# Side-chain changes in a nanobody modelled against PaaZ

The surface covered by this nanobody lies near the N-terminus of its target, a sequence from the bifunctional protein PaaZ of Bacillales that may represent a single domain. It comprises a short β-strand, the loops on either side and neighbouring helical residues, and it mixes nonpolar side chains with charged ones. All structures, and all gains, losses and neutral effects described here, are computed estimates rather than measurements.

Target sequence: MTMYFDDFAIGDEMISPRRTITESDVVQFTGLSGDFNALHIDEEFAKTTPYKTRVAHGLLSVSVVTGLQAMMGHVNDSTLGLLEINWRFKKGVVPGDTIHAKFVVKEMKETSKKDSGVLTRSVYVYNQRGELVSEGVIILLMQKKASSF

Starting nanobody: EVQLLESGGGLVQPGGSLRLSCAASGRAPLLGRQGWFRQAPGKGREFVATIISYNGRTYYGDSVKGRFTISRDNSKNTAYLQMNSLRAEDTAVYYCAASKDYLDDQVEEDDYDYWGQGTQVTVSS

Here is the predicted structure of the unmutated complex.
């Protein structure tokens, strides 16, 4: 269901569907990004780390979170642009982990022209064990609902 | 806050059809799923159907599969239950239910956060 800037309220919570991060996702993101760090691609090296196996790229997990946002459909047709992502990573996400995200509206500010607004949401990412694996902020430039005639 | 308002209940003969509506208002665009439960006299609430808001996927209780169809108009935040080939055992109070998330099992009443007042469906000969 499409929401425009003026459809949101401070404190609104949106809870995404779940998605499993697979080894295939990690391999594809490695190829796309060019990030061949041994943490992501070398199982013998990764076994010696606290993760005990290859870990997904932090940016892969953030990309998946934006896809979870898209699955909800709230902002797909009302977003004019992505302005900012600010993120902290707390726990590794490994192939086989399932994540979902909670979005909380923290701040709303109309633009000076009043035809759009800046929507700031806090984002909390949880795994299948209920652990917080990352958190951050996504800031969008949002279209307002067209004026009624 | 989300409010659910049911309509379309009534008296119908066996083999007939009825369409229930559940209009969601307030913060309804934040709903992840809407569904229906029913309660026959002297029984607990039974899961009937649910629909997922973002992809339209549906789930049905075994007793209604093939006879009932759930749908949703996302622009109106309204779920519909088309009930066909009605039987006496379908007589119950039908409750609309909703949840913000997609994470919990769809078949348990504890998985739903919001409830309507109920609408009576009576199937009599």
């Amino acid at each position: 269901m499409t929401m425009y800037f003026d459809d949101f309220a401070i404190g609104d919570e949106m809870i995404s569907p779940r998605r499993t991060i697979t080894e295939s996702d990690v391999v594809q993101f490695t190829g796309l990004s060019g990030d061949f760090n041994a943490l992501h691609i070398d199982e013998e090296f990764a076994k010696t780390t606290p993760y005990k196996t290859r870990v997904a790229h932090g940016l892969l997990s953030v990309s998946v979170v934006t896809g979870l946002q898209a699955m909800m459909g709230h902002v797909n047709d009302s977003t004019l642009g992505l302005l900012e992502i600010n993120w902290r990573f707390k726990k590794g996400v490994v192939p086989g982990d399932t994540i979902h995200a909670k979005f909380v509206v923290k701040e709303m500010k109309e633009t000076s022209k009043k035809d759009s607004g800046v929507l700031t949401r806090s984002v909390y990412v949880y795994n299948q064990r209920g652990e917080l694996v990352s958190e951050g902020v996504i800031i969008l430039l949002m279209q307002k609902k067209a004026s009624s005639f | 806050e989300v409010q659910l308002l049911e309509s379309g209940g009534g008296l119908v003969q066996p083999g007939g059809s009825l369409r229930l509506s559940c209009a969601a208002s307030g913060r309804a665009p934040l709903l992840g799923r809407q569904g229906w439960f029913r309660q026959a006299p002297g029984k607990g609430r039974e899961f009937v159907a649910t629909i997922i808001s973002y992809n339209g996927r549906t789930y049905y209780g075994d007793s209604v599969k093939g006879r009932f169809t759930i749908s949703r108009d996302n622009s109106k935040n309204t779920a519909y239950l088309q009930m066909n080939s009605l039987r006496a055992e379908d007589t119950a109070v039908y409750y609309c239910a909703a949840s913000k998330d997609y994470l919990d099992d769809q078949v348990e009443e504890d998985d739903y956060d919001y409830w309507g007042q109920g609408t009576q469906v009576t199937v009599s000969s």

Residues are numbered sequentially along each chain, not by an antibody scheme. In the starting model, CDR1 meets the target's Met1, Met3, Asp7, Asp12, Met14 and His74, and CDR2 meets Pro17 and Met71. CDR3 follows the target from Glu13 to Arg18 and reaches Met72. Each mutant is built on and compared with the reference, meaning the best design up to that point.

## 1. D101S

The D101S mutant is assessed here, and its predicted binding is stronger than that of the starting design. Binder position 101, in CDR3, rests against target Ile15 as either aspartate or serine. Nearby, binder Tyr102 gains a backbone-to-backbone hydrogen bond with Ile15 and a hydrogen bond to target His74, while binder Asp105 gains a salt bridge with target Arg18. Removing a charge beside the nonpolar isoleucine plausibly lets the loop settle against the strand. This mutant becomes the reference.

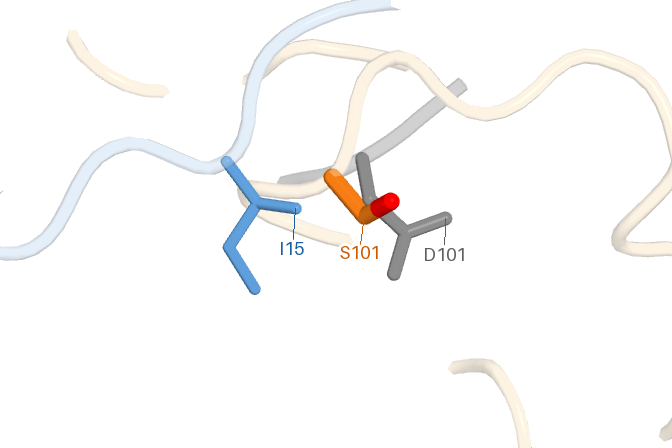
Close-up of D101S beside target Ile15, with the old side chain in gray, the new one in orange and the target in blue. Throughout, dashed lines are the polar contacts of just the one model drawn; the description keeps to bonds found in a majority of the models.

## 2. K100T

Introducing K100T gives a predicted improvement in binding. Lys100 of CDR3 lies against target Glu13 and forms a salt bridge with it. Threonine instead hydrogen-bonds to the Glu13 backbone and pairs its own backbone with that of Ile15. Binder Leu103 also gains contact with Ile15, although binder Arg27 loses its hydrogen bond to the backbone of target Asp7. A short, β-branched residue suits an extended chain, and closer pairing with the strand appears to outweigh the lost salt bridge. K100T is carried forward.

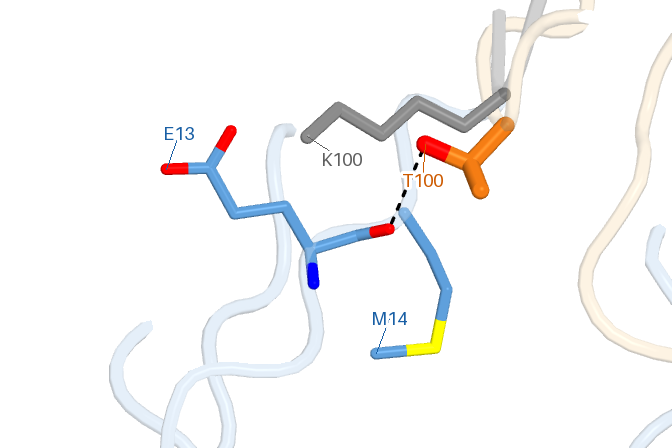
Close-up of K100T with target Glu13 and Met14.

## 3. Y102F

Given Y102F, the mutant is expected to bind about as well as the reference. Phenylalanine at this CDR3 position keeps the backbone bond with target Ile15 and the contacts with Ser16, Pro17, Met72 and His74. Only the hydrogen bond to His74 disappears, suggesting that the ring matters more than its hydroxyl. The reference retains Tyr102.

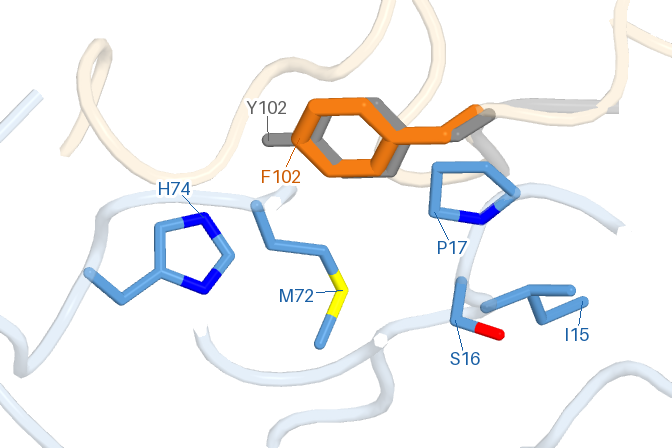
Close-up of Y102F with target Ile15, Ser16, Pro17, Met72 and His74.

## 4. S101G

The binder receives S101G, and the computed outcome is a large decline in binding. Ser101 touches target Ile15, but the glycine mutant cannot be placed reliably, so its contacts are unknown. Glycine removes the side chain and frees the backbone, which may unsettle the segment that pairs with the target strand. Serine stays.

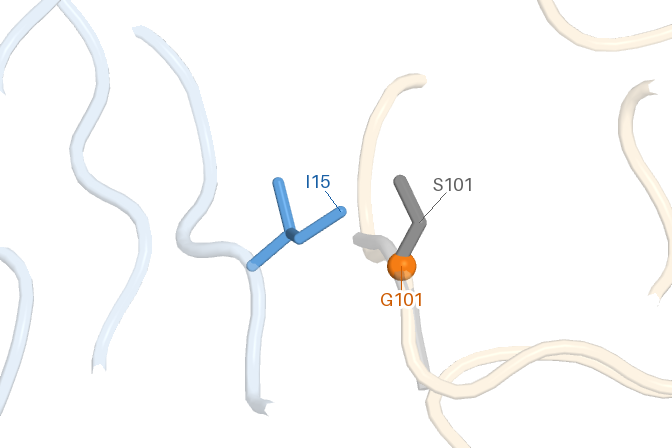
Close-up of S101G with target Ile15.

## 5. Y54F + S101E

For Y54F + S101E, predicted binding is far weaker than that of the reference. Before the changes, Tyr54 of CDR2 lies against target Pro17 and Met71, and Ser101 against Ile15; afterwards, no dependable binding arrangement emerges. Glutamate returns a negative charge to the position beside Ile15, a plausible liability given the result of D101S. The loss of the Tyr54 hydroxyl is not tested alone, however, so the blame cannot be assigned. Neither change is kept.

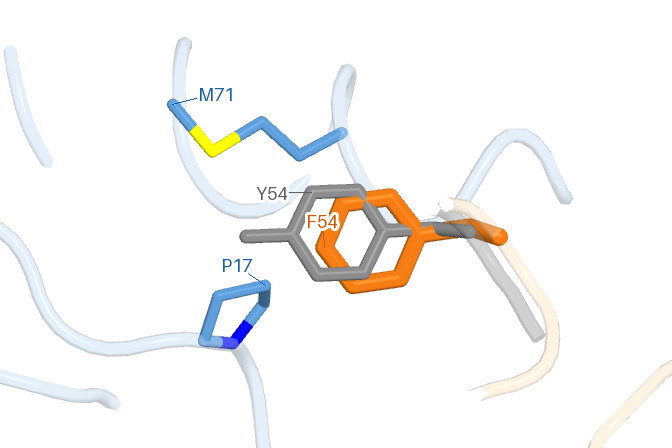
Close-up of Y54F with target Pro17 and Met71, with the mutant laid onto the earlier design's pose.

## 6. T100V + Y102L

Introducing T100V + Y102L brings a steep fall in predicted binding, and the modelled complex becomes too uncertain to interpret. In the reference, both binder residues pair with the backbone of target Ile15. Valine resembles threonine in shape but lacks a hydroxyl to offer the Glu13 backbone. Leucine lacks the flat ring that spans target Ser16, Pro17, Met72 and His74. Either loss, or both, could be responsible, and the reference stands.

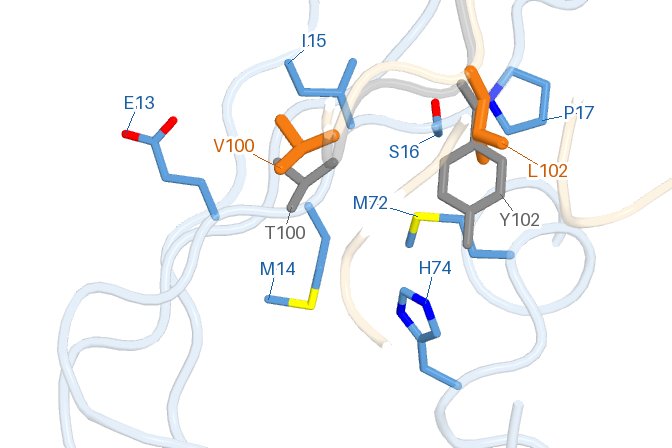
Close-up of T100V + Y102L with target residues Glu13 through Pro17, Met72 and His74.

## 7. S101A

With S101A, the mutant is expected to fall short of the reference. Alanine touches target Ile15 just as serine does, so the contacts do not explain the decline. Serine outperforms aspartate, glycine and alanine here, which suggests a preference for a small, uncharged but polar side chain, perhaps to support the shape of the loop. Ser101 is retained.

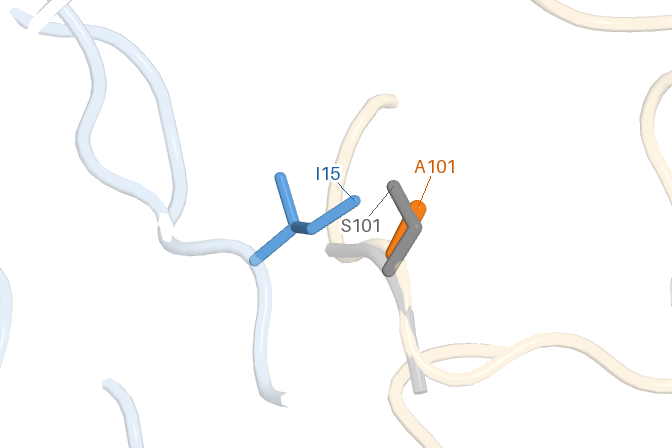
Close-up of S101A with target Ile15.

## 8. L30T

The change L30T is made in CDR1, and the predicted outcome is a decline. Threonine still reaches target Met3 and Met14, as leucine does. Target His74, however, loses its hydrogen bond with the backbone of binder Pro29, along with both its hydrogen bond and its packing with binder Tyr102. The larger, nonpolar leucine probably fits the methionines better and helps hold both loops near His74. Leu30 remains.

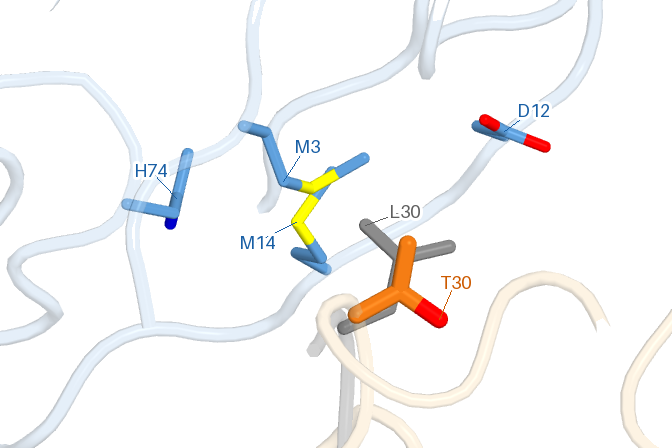
Close-up of L30T with target Met3, Asp12, Met14 and His74.

## 9. Y54K + D105H

The Y54K + D105H mutant has weaker modelled binding than the reference. Lysine gives up the packing of Tyr54 against target Pro17 and Met71, and only grazes Met71, Met72 and Gly73. In CDR3, histidine replaces the Asp105 salt bridge to target Arg18 with a marginal contact, and binder Asp104 loses its bridge to Arg18 too. Binder Arg27 gains a contact with target Ala9. Both nonpolar packing and charge pairing suffer, and their shares of the decline cannot be separated. The pair is dropped.

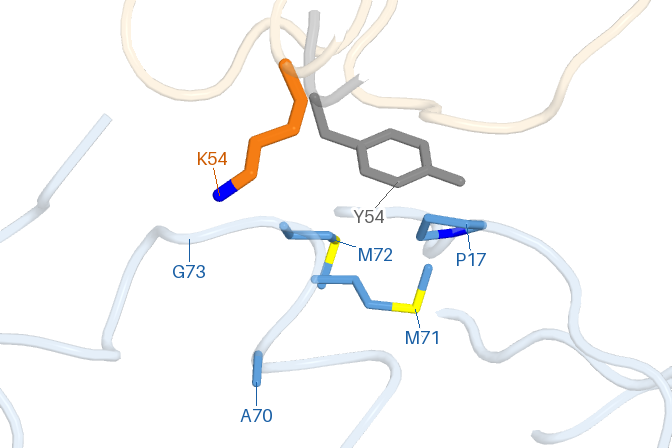
Close-up of Y54K with target Pro17, Ala70, Met71, Met72 and Gly73.

## 10. Y54L + D105P

Introducing Y54L + D105P lowers predicted binding. Leucine preserves the contacts of binder position 54 with target Pro17 and Met71, whereas proline at 105 loses the Arg18 salt bridge and makes no consistent contact with the target. The missing charge pair is a reasonable explanation, but proline also constrains the backbone, and leucine may be an imperfect substitute for a ring. The reference is unchanged.

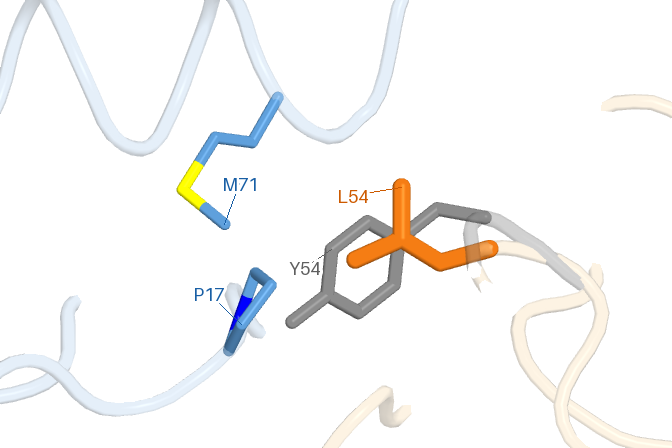
Close-up of Y54L with target Pro17 and Met71.

## 11. L103Y

Given L103Y, the mutant is expected to fall far below the reference. Leu103 of CDR3 nestles among the target's Ile15, Arg18 and His100. With tyrosine, modelling finds no convincing placement for the nanobody. The longer, rigid side chain may be too bulky for this space, and the change is discarded.

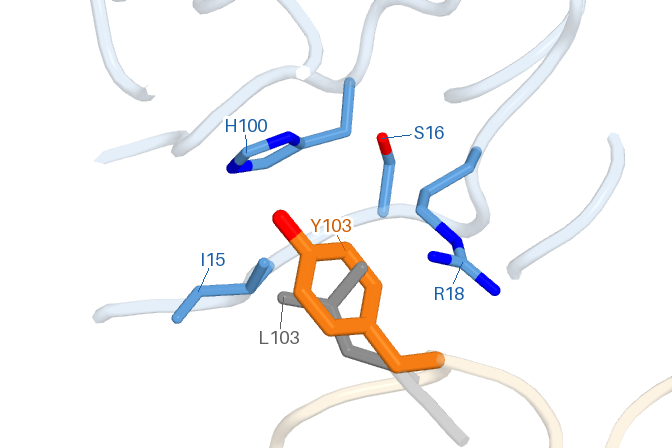
Close-up of L103Y with target Ile15, Ser16, Arg18 and His100.

## 12. D104E

The binder receives D104E, and the computed outcome is an improvement. Asp104 of CDR3 forms a salt bridge with target Arg18, while the glutamate, one methylene longer, has no persistent target contact. The contacts do not account for the gain, although the result suggests that this particular bridge is dispensable with Asp105 still present. This mutant becomes the reference.

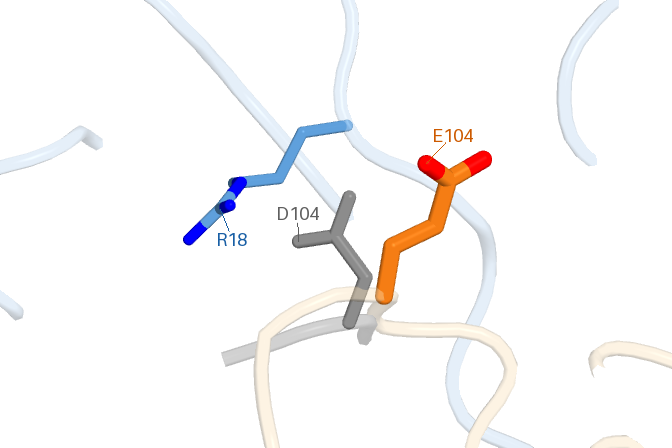
Close-up of D104E with target Arg18.

## 13. P29L + Y102F

For P29L + Y102F, predicted binding is roughly on par with the reference. In CDR1, leucine keeps the proline's contacts with target Met1 and Met3 and adds Asp7, but the backbone hydrogen bond to His74 is lost. Phe102 keeps its backbone bond to target Ile15 and its contacts with Pro17, Met72 and His74, while losing the His74 hydrogen bond and packing with Ile15 and Ser16.

Elsewhere, binder Arg27 regains its bond to the Asp7 backbone but no longer packs against Asp12, and binder Leu103 reaches target Pro17. As Y102F alone is neutral in an earlier background, P29L may also have little net effect. Neither is adopted from this mutant.

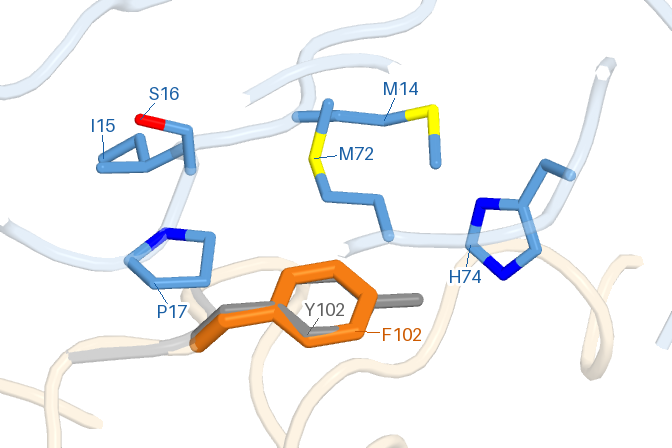
Close-up of Y102F with target residues Met14 through Pro17, Met72 and His74.

## 14. P29L + L103I

Introducing P29L + L103I improves predicted binding. Leu29 touches target Met3 and Asp7, giving up the proline's Met1 contact and His74 hydrogen bond. Ile103 meets the same target residues as leucine: Ile15, Arg18 and His100. Binder Arg27 again gains the Asp7 backbone bond and loses packing with Asp12. Binder Tyr102 gains contact with Met14 while losing its Ile15 packing and His74 hydrogen bond.

Isoleucine may fit the space or the extended backbone better than leucine, but neither change is tested alone, so the gain belongs to the pair. Both are carried forward.

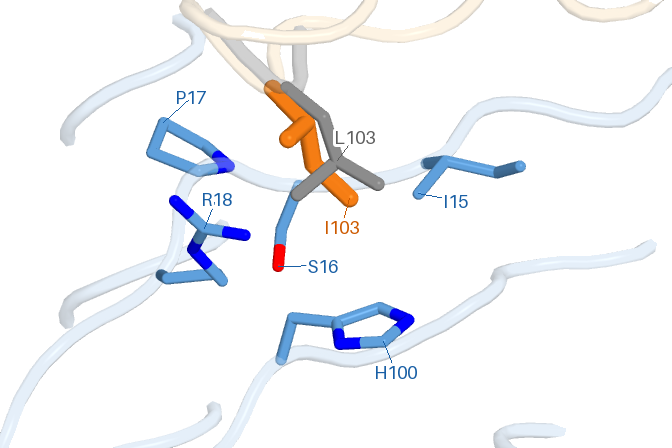
Close-up of L103I with target residues Ile15 through Arg18 and His100.

## 15. R27Y

With R27Y, the mutant is expected to bind far more weakly than the reference. Arg27 of CDR1 forms a salt bridge with target Asp12 and a hydrogen bond to the Asp7 backbone. The tyrosine mutant yields no trustworthy model of the complex. A neutral ring cannot supply the positive charge or the several hydrogen-bond donors of arginine, which probably matters at this acidic patch. Arg27 is retained.

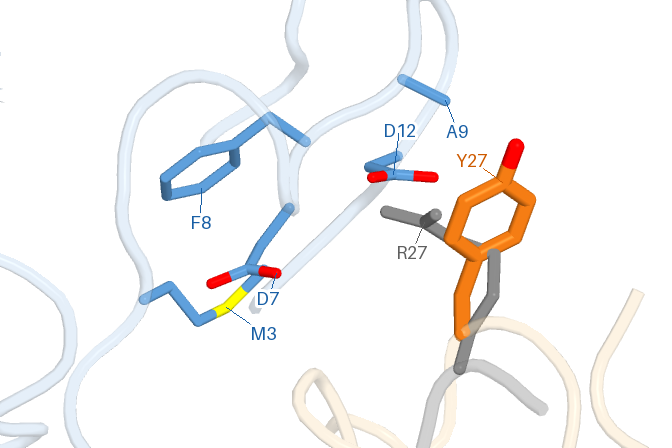
Close-up of R27Y with target Met3, Asp7, Phe8, Ala9 and Asp12.

## The best design and what the target favors

The best design overall is mutant 14, which differs from the start by P29L + K100T + D101S + L103I + D104E. Its predicted binding is far better than that of the starting nanobody, although its interface is modelled with only moderate confidence.

Final nanobody: EVQLLESGGGLVQPGGSLRLSCAASGRALLLGRQGWFRQAPGKGREFVATIISYNGRTYYGDSVKGRFTISRDNSKNTAYLQMNSLRAEDTAVYYCAASTSYIEDQVEEDDYDYWGQGTQVTVSS

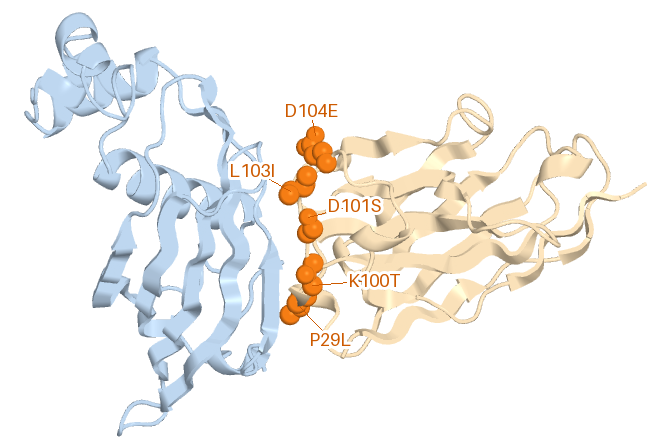
The whole final complex, with the target in pale blue, the binder in pale orange and the side chains that differ from the start as orange spheres.

The predictions favor a CDR3 that pairs with the target strand, with binder positions 100 and 102 both bonding to the Ile15 backbone. Threonine suits 100, where it also reaches the Glu13 backbone, and serine suits 101. Position 102 accepts either tyrosine or phenylalanine against target Pro17 and Met72. A branched aliphatic residue suits 103, among target Ile15, Arg18 and His100. Glutamate is preferred to aspartate at 104, for reasons the contacts leave open.

Around this core, the models favor Arg27 facing target Asp12 and Asp7, and Leu30 against Met3 and Met14. Leu29 is favored only in combination with Ile103, and binder Ser53 adds a contact with target Met1. Tyr54 beside Pro17 and Met71, and Asp105 opposite Arg18, are worth retaining, though the evidence for both comes from double mutants.

The predictions argue against glycine, alanine or an acidic residue at binder position 101, tyrosine at 27 or 103, threonine at 30, and removing the Thr100 hydroxyl and the ring at 102 together.